# Fitting a helical minibinder to a NIPSNAP protein

How does a small protein grip a surface where oily side chains sit beside charged ones? Covering a nonpolar group is usually favorable, but covering a charge strips away water that something must replace. That is the problem our 65-residue minibinder faces on a NIPSNAP protein from Burkholderiaceae. All the structures and binding effects here are computed, not measured.

Our target: MIVEMRTYTFQPGKLREWLPYFEKERFPIQQRHLGKLLGYYTADTGELNQVVQLWAYEDFEDRAARRAALWSDPEWLNPAKSTMHMIIKQESKLLLPTAFSPKV

Our starting binder: MSDADLEKLIEMVLQELREQIRLLGREGSRDFARQIIAVARRAVDKHPNSAKYRAILDELEREYQ

The binder's first helix runs across target helices, strands and loops, while its second lies against the helical region around target Trp71. Each design mutates the best binder so far, which we call the parent sequence.

## Design 1: Glu16Asp

Glu16Asp seems to diminish predicted affinity. In the parent's first helix, Glu16 forms a salt bridge with target Arg67, and both touches and hydrogen-bonds to target Trp71. Aspartate keeps the charge but is one carbon shorter, and this variant cannot be placed reliably on the target. Reach may matter in this particular sequence, so we keep the parent.

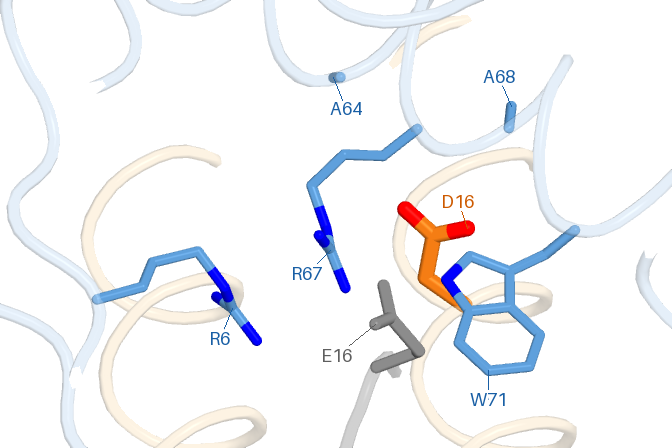
Glu16Asp, with the old side chain gray, the new one orange, and target residues including Arg67 and Trp71 blue. In every panel, a dashed line is a polar contact in that particular model; only those that persist from model to model count as bonds in the text.

## Design 2: Arg18Ala/Gln35Val

The predicted affinity conferred by Arg18Ala/Gln35Val far exceeds that of the parent sequence. Binder position 18 has no lasting target contact before or after. In the second helix, Gln35 hydrogen-bonds to the backbone of target Ala68, whereas valine rests against that residue. Binder Leu9 also gains contact with target Trp71. Better nonpolar packing is plausible, but we cannot credit either mutation alone. Both carry forward.

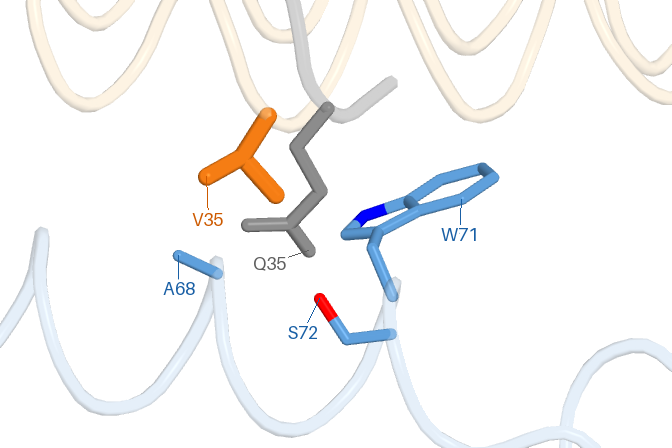
Gln35Val beside target Ala68, Trp71 and Ser72.

## Design 3: Phe32Ala

The modelled interaction made by the Phe32Ala variant loses strength against the parent sequence. From the second helix, the phenylalanine ring covers target Ala64, Arg67 and Ala68; alanine reaches only Ala64. Binder Glu16 also loses its hydrogen bond to target Trp71, suggesting that the ring steadies a neighboring polar contact. Phe32 stays.

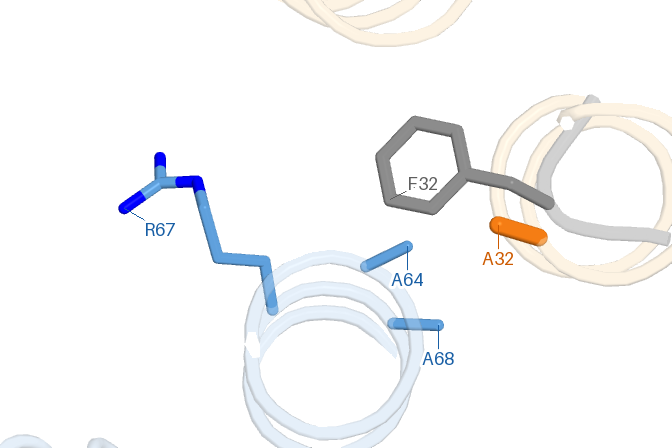
Phe32Ala with target Ala64, Arg67 and Ala68.

## Design 4: Met12Ile/Glu16His/Leu23Glu

Relative to the parent sequence, Met12Ile/Glu16His/Leu23Glu is predicted to make a far poorer binder. No dependable complex emerges. We have altered the methionine touching target Trp71, Met84 and Gln90, removed the acid paired with target Arg67, and put a charge where leucine meets target Phe60 and Leu94. Any of these could be responsible, and none is kept.

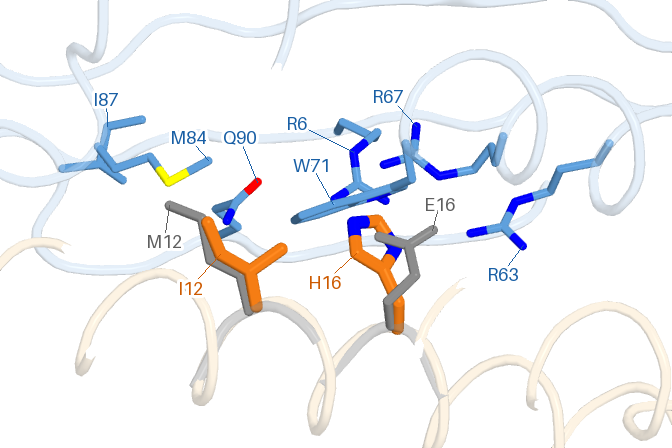
Glu16His and Met12Ile laid onto the earlier design's pose, near target Arg67, Trp71 and Met84.

## Design 5: Val35Pro

Here is the binder carrying Val35Pro, which is expected to bind far more weakly than the parent sequence. Valine sits against target Ala68, while proline only grazes target Ser72. New contacts appear elsewhere, but binder Leu9 loses its packing on target Trp71, and binder Glu16 its hydrogen bond to that ring. Proline lacks a backbone amide hydrogen and probably distorts the second helix. We keep valine.

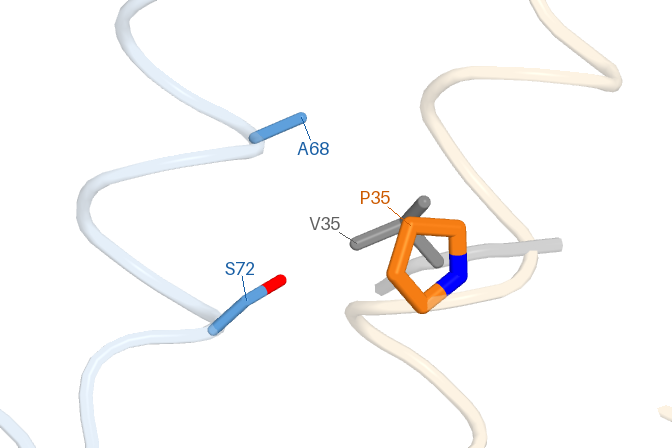
Val35Pro near target Ala68 and Ser72.

## Design 6: Leu9Ile/Leu23Ile

Leu9Ile/Leu23Ile appears to lower computed affinity. Binder position 9 keeps target Met84 but loses Trp71, and position 23 keeps target Phe60 and Leu94 but loses Arg63. Isoleucine has leucine's atoms, branched closer to the backbone, so shape likely matters at one or both sites. The leucines stay.

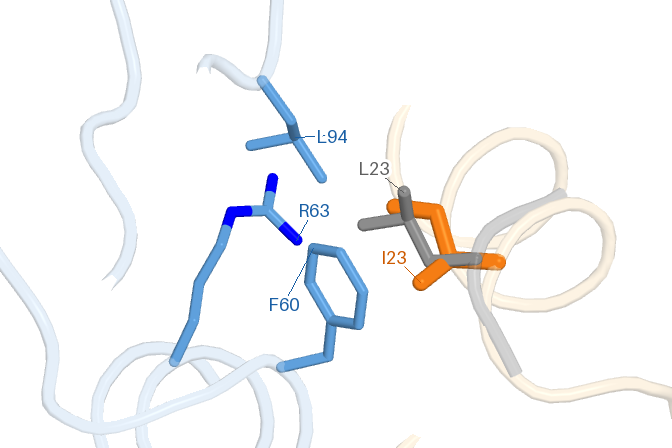
Leu23Ile among target Phe60, Arg63 and Leu94.

## Design 7: Glu16Gln/Leu24Pro/Val35Ala

The predicted affinity conferred by Glu16Gln/Leu24Pro/Val35Ala trails far behind the parent's. Its bound position is uncertain, so we reason from the old contacts. Glutamine cannot form the salt bridge to target Arg67, proline may bend the helix beside target Phe60 and Glu61, and alanine offers target Ala68 less surface. We cannot separate these effects, and the parent stands.

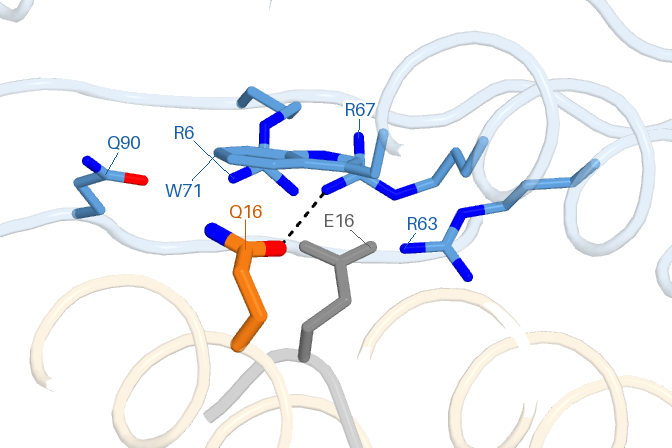
Glu16Gln with target Arg63, Arg67 and Trp71.

## Design 8: Gln15Ser/Gln20Asn/Leu24Val

The computed interaction of the Gln15Ser/Gln20Asn/Leu24Val variant loses a great deal of strength against the parent sequence. In the parent, Gln15 hydrogen-bonds to the backbone of target Gln90, Gln20 bonds to target Arg63, and Leu24 lies on target Phe60 and Glu61. Every replacement is shorter, and no convincing binding arrangement remains. Perhaps the first helix loses too much reach at once. We discard the set.

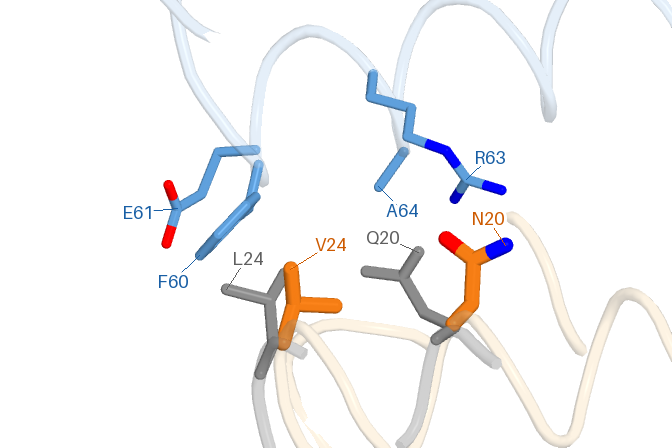
Leu24Val and Gln20Asn near target Phe60, Glu61, Arg63 and Ala64.

## Design 9: Met12Phe

Relative to the parent sequence, Met12Phe makes a better binder in the prediction. Methionine touches target Trp71, Met84 and Gln90. Phenylalanine gives up Trp71 but adds target Ile87 and Lys89, and binder Met1 and Asp5 now engage target Ser82. The broad ring seems to suit this stretch of loop and strand, although binder Lys8 loses a hydrogen bond there. Phe12 carries forward.

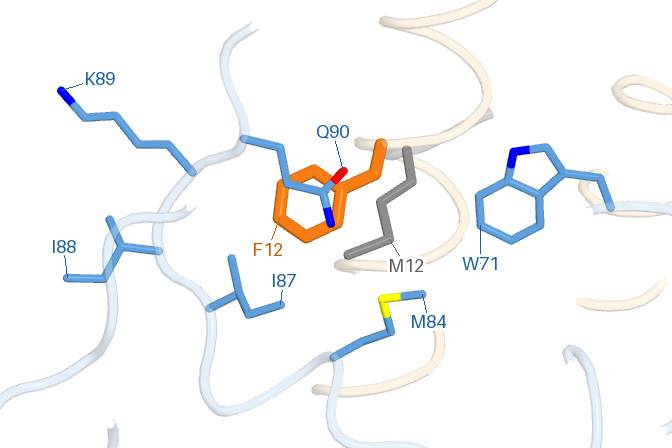
Met12Phe among target Trp71, Met84, Ile87, Lys89 and Gln90.

## Design 10: Leu9Phe

Now consider the binder carrying Leu9Phe, which greatly underperforms the parent sequence in predicted binding. Leucine contacts target Trp71; the ring meets target Met84 instead. Meanwhile, binder Met1 leaves target Pro79 and Ser82, and binder Asp5 loses its hydrogen bond to that serine. The extra bulk may push the binder's amino terminus off this loop. Leu9 stays.

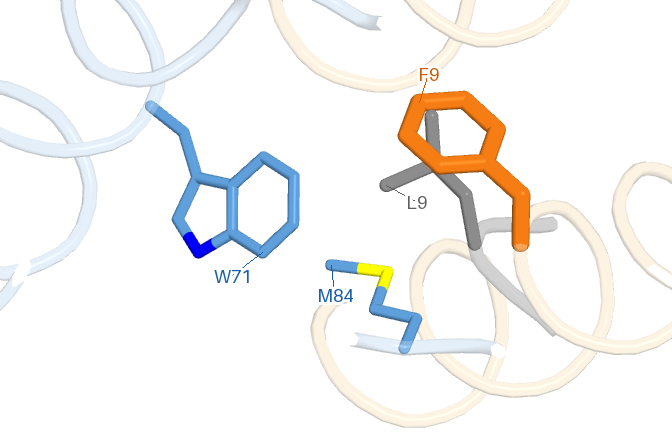
Leu9Phe with target Trp71 and Met84.

## Design 11: Glu16Asp

On the current parent, Glu16Asp seems to leave predicted affinity about intact. Aspartate preserves glutamate's salt bridge to target Arg67 and hydrogen bond to target Trp71, and adds a bridge to target Arg63. Since Design 1, the binder has acquired Phe12, Ala18 and Val35, which may seat it so that a shorter acid suffices. Without a clear gain, the parent is unchanged.

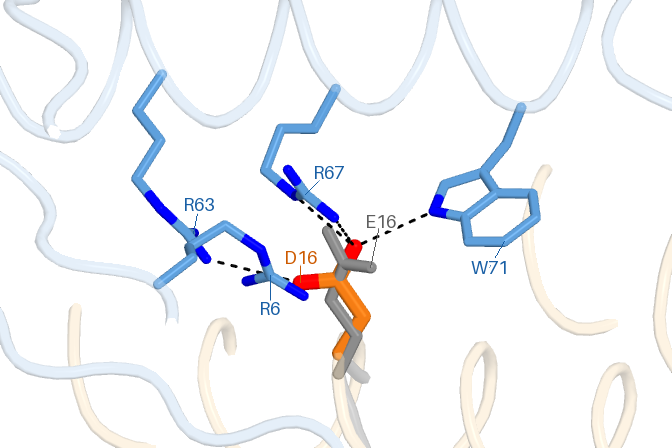
Glu16Asp beside target Arg6, Arg63, Arg67 and Trp71.

## Design 12: Glu16Asp/Glu19Gln/Gln20Thr

The computed affinity conferred by Glu16Asp/Glu19Gln/Gln20Thr exceeds that of the parent sequence. Aspartate again bridges target Arg63 and Arg67. Where binder Glu19 only brushes target Ser92, glutamine hydrogen-bonds to it and leans on target Leu94. Binder position 20 trades contact with target Ala64 for a hydrogen bond to Arg63, while binder Gln15 loses its bond to the target backbone.

Because Glu16Asp alone changes little, the gain presumably needs one or both of its companions. All three carry forward.

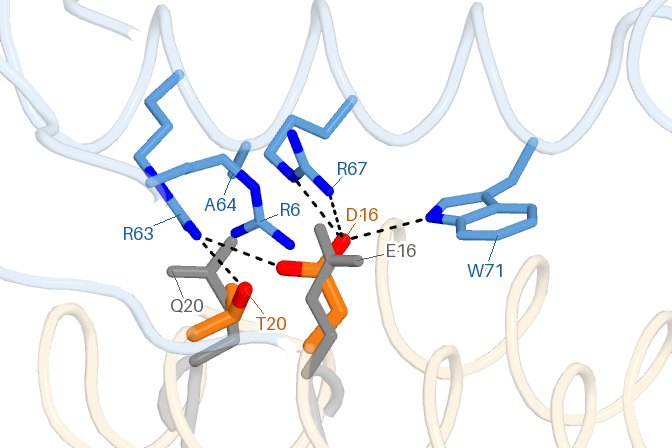
Glu16Asp and Gln20Thr with target Arg63, Ala64, Arg67 and Trp71.

## Design 13: Glu11Met/Phe12Met

The interaction made by the Glu11Met/Phe12Met variant is predicted to weaken against the parent sequence. Binder Glu11 scarcely reaches target Ile88, and its replacement finds no stable partner. Binder Met12 regains target Trp71 but gives up Ile87 and Lys89, and binder Asp5 loses hydrogen bonds to target Ser82, Met84 and His85. This agrees with Design 9, though Glu11Met may contribute. We keep neither.

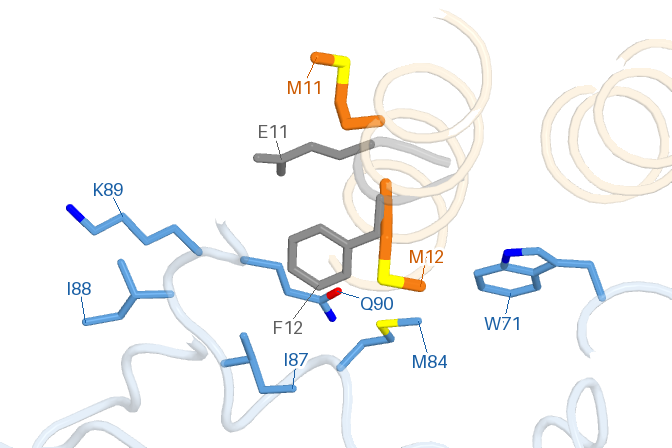
Phe12Met and Glu11Met near target Trp71, Ile87, Ile88 and Lys89.

## Design 14: Met1Asp/Val35Asp

Relative to the parent sequence, Met1Asp/Val35Asp is expected to make a poorer binder. Binder position 1 lets go of target Pro79 and Ser82. Position 35, which in the parent nestles against target Ala68 and Trp71, now only skims Ala68. Both acids probably prefer water to these uncharged surfaces, and neither is kept.

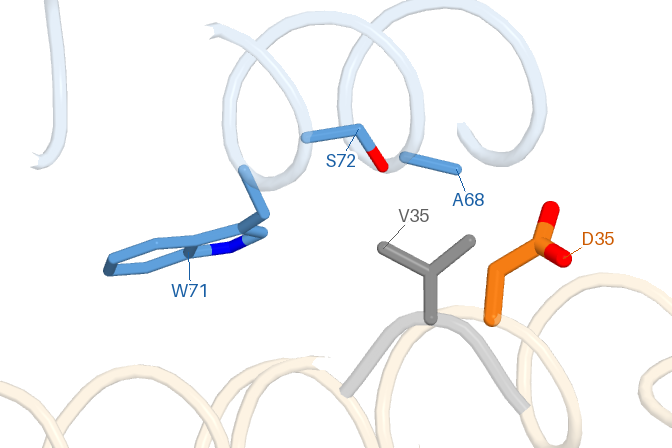
Val35Asp beside target Ala68, Trp71 and Ser72.

## Design 15: Asp16Trp

Here we have the binder carrying Asp16Trp, which falls far short of the parent sequence in modelled binding. The aspartate links target Arg63, Arg67 and Trp71; with tryptophan, the binder finds no trustworthy placement. A large neutral ring cannot replace those salt bridges and likely crowds the site. Asp16 stays.

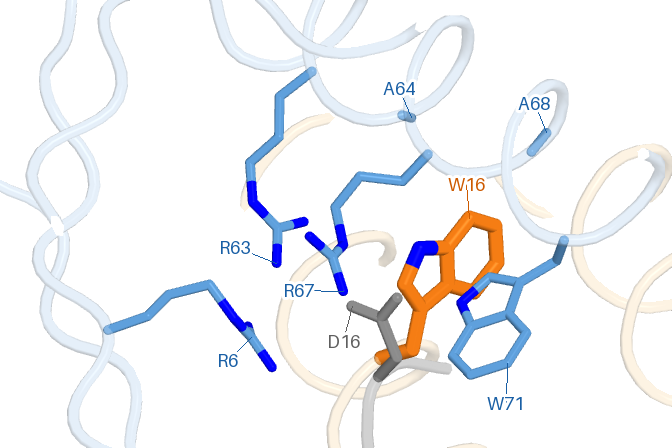
Asp16Trp laid onto the earlier design's pose, among target Arg63, Arg67 and Trp71.

## Design 16: Ala4Gln

Ala4Gln seems to leave computed affinity essentially unchanged. Near the start of the first helix, alanine hardly meets target His85, while glutamine lies against it. That contact may be too peripheral to repay the cost of ordering a flexible side chain. The parent stands.

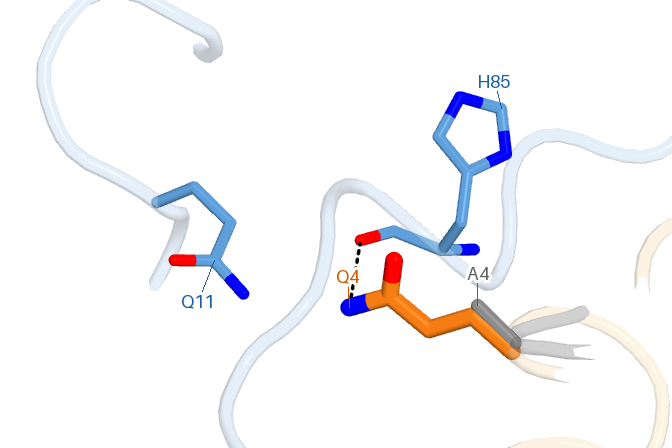
Ala4Gln with target Gln11 and His85.

## Design 17: Val13Gly

The predicted affinity conferred by Val13Gly exceeds the parent's. Valine presses on target Trp71, which glycine scarcely touches, so the local contact does not explain the gain. Elsewhere, binder Ser2, Ala4 and Asp5 gain contacts with target Ser82, His85 and Thr83, respectively, while some nearby contacts disappear. Removing bulk may let the helix settle differently, despite glycine's usual cost to helix stability. Gly13 carries forward.

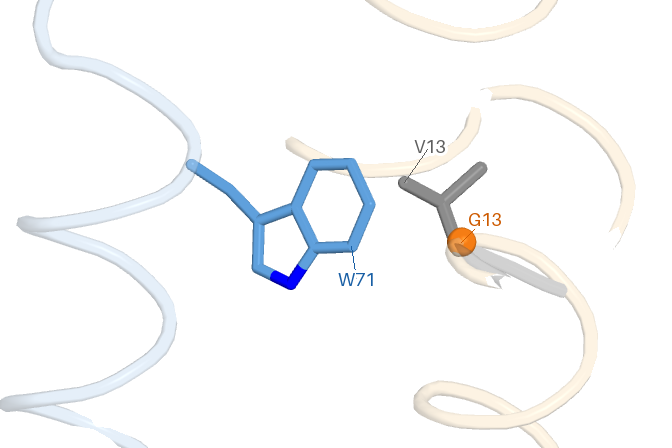
Val13Gly beside target Trp71.

## Design 18: Leu9Val/Phe12Val

The modelled interaction of the Leu9Val/Phe12Val variant weakens sharply against the parent sequence. Binder position 9 keeps target Met84 but loses Trp71. Position 12 picks up that tryptophan but loses target Ile87 and Lys89, and binder Ser2 and Ala4 lose their loop contacts. Short, branched valines probably underfill this region, and they favor helices less. We keep neither.

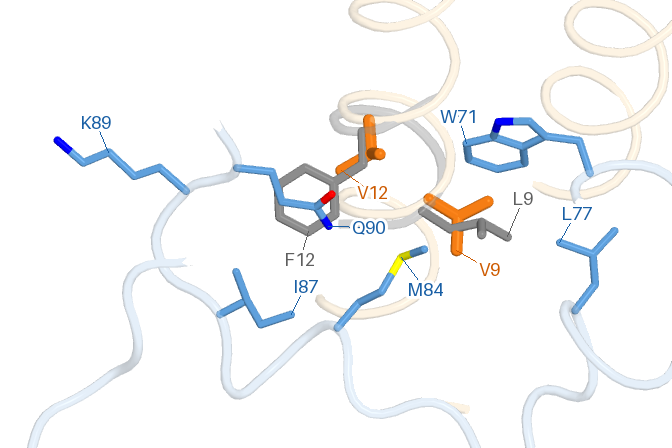
Phe12Val and Leu9Val among target Trp71, Met84, Ile87, Lys89 and Gln90.

## What this target asks of a binder

The best binder overall is Design 17, which carries Met12Phe/Val13Gly/Glu16Asp/Arg18Ala/Glu19Gln/Gln20Thr/Gln35Val. Its interface is confidently modelled, and it is predicted to bind far better than our starting binder.

Its sequence: MSDADLEKLIEFGLQDLAQTIRLLGREGSRDFARVIIAVARRAVDKHPNSAKYRAILDELEREYQ

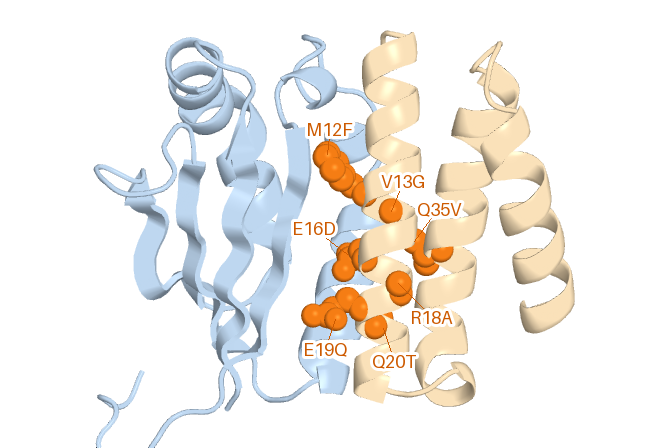
The whole final complex, with the target pale blue, the binder pale orange, and side chains that differ from the start as orange spheres.

So how do we grip this mixed surface? The predictions favor an acid at binder position 16, facing target Arg63, Arg67 and Trp71; whether aspartate serves as well as glutamate depends on the surrounding sequence. They favor neutral hydrogen-bonding partners nearby, binder Gln19 and Thr20, though these are only tested together.

Around that polar center, they favor nonpolar side chains of particular shapes. The binder does best with phenylalanine at 12 against target Ile87 and Lys89, phenylalanine at 32 over target Ala64 and Ala68, and leucine at 9 and glycine at 13 beside target Trp71. Valine at 35 and leucines at 23 and 24 complete the packing, on evidence drawn mostly from combined mutations. Contacts between the binder's amino terminus, notably Asp5, and the loop around target Ser82 also tend to accompany stronger predicted binding.

The predictions disfavor proline in the contacting helices, bulky rings at binder positions 9 and 16, trimming the rings at 12 and 32, and combinations that put acids where nonpolar side chains meet the target.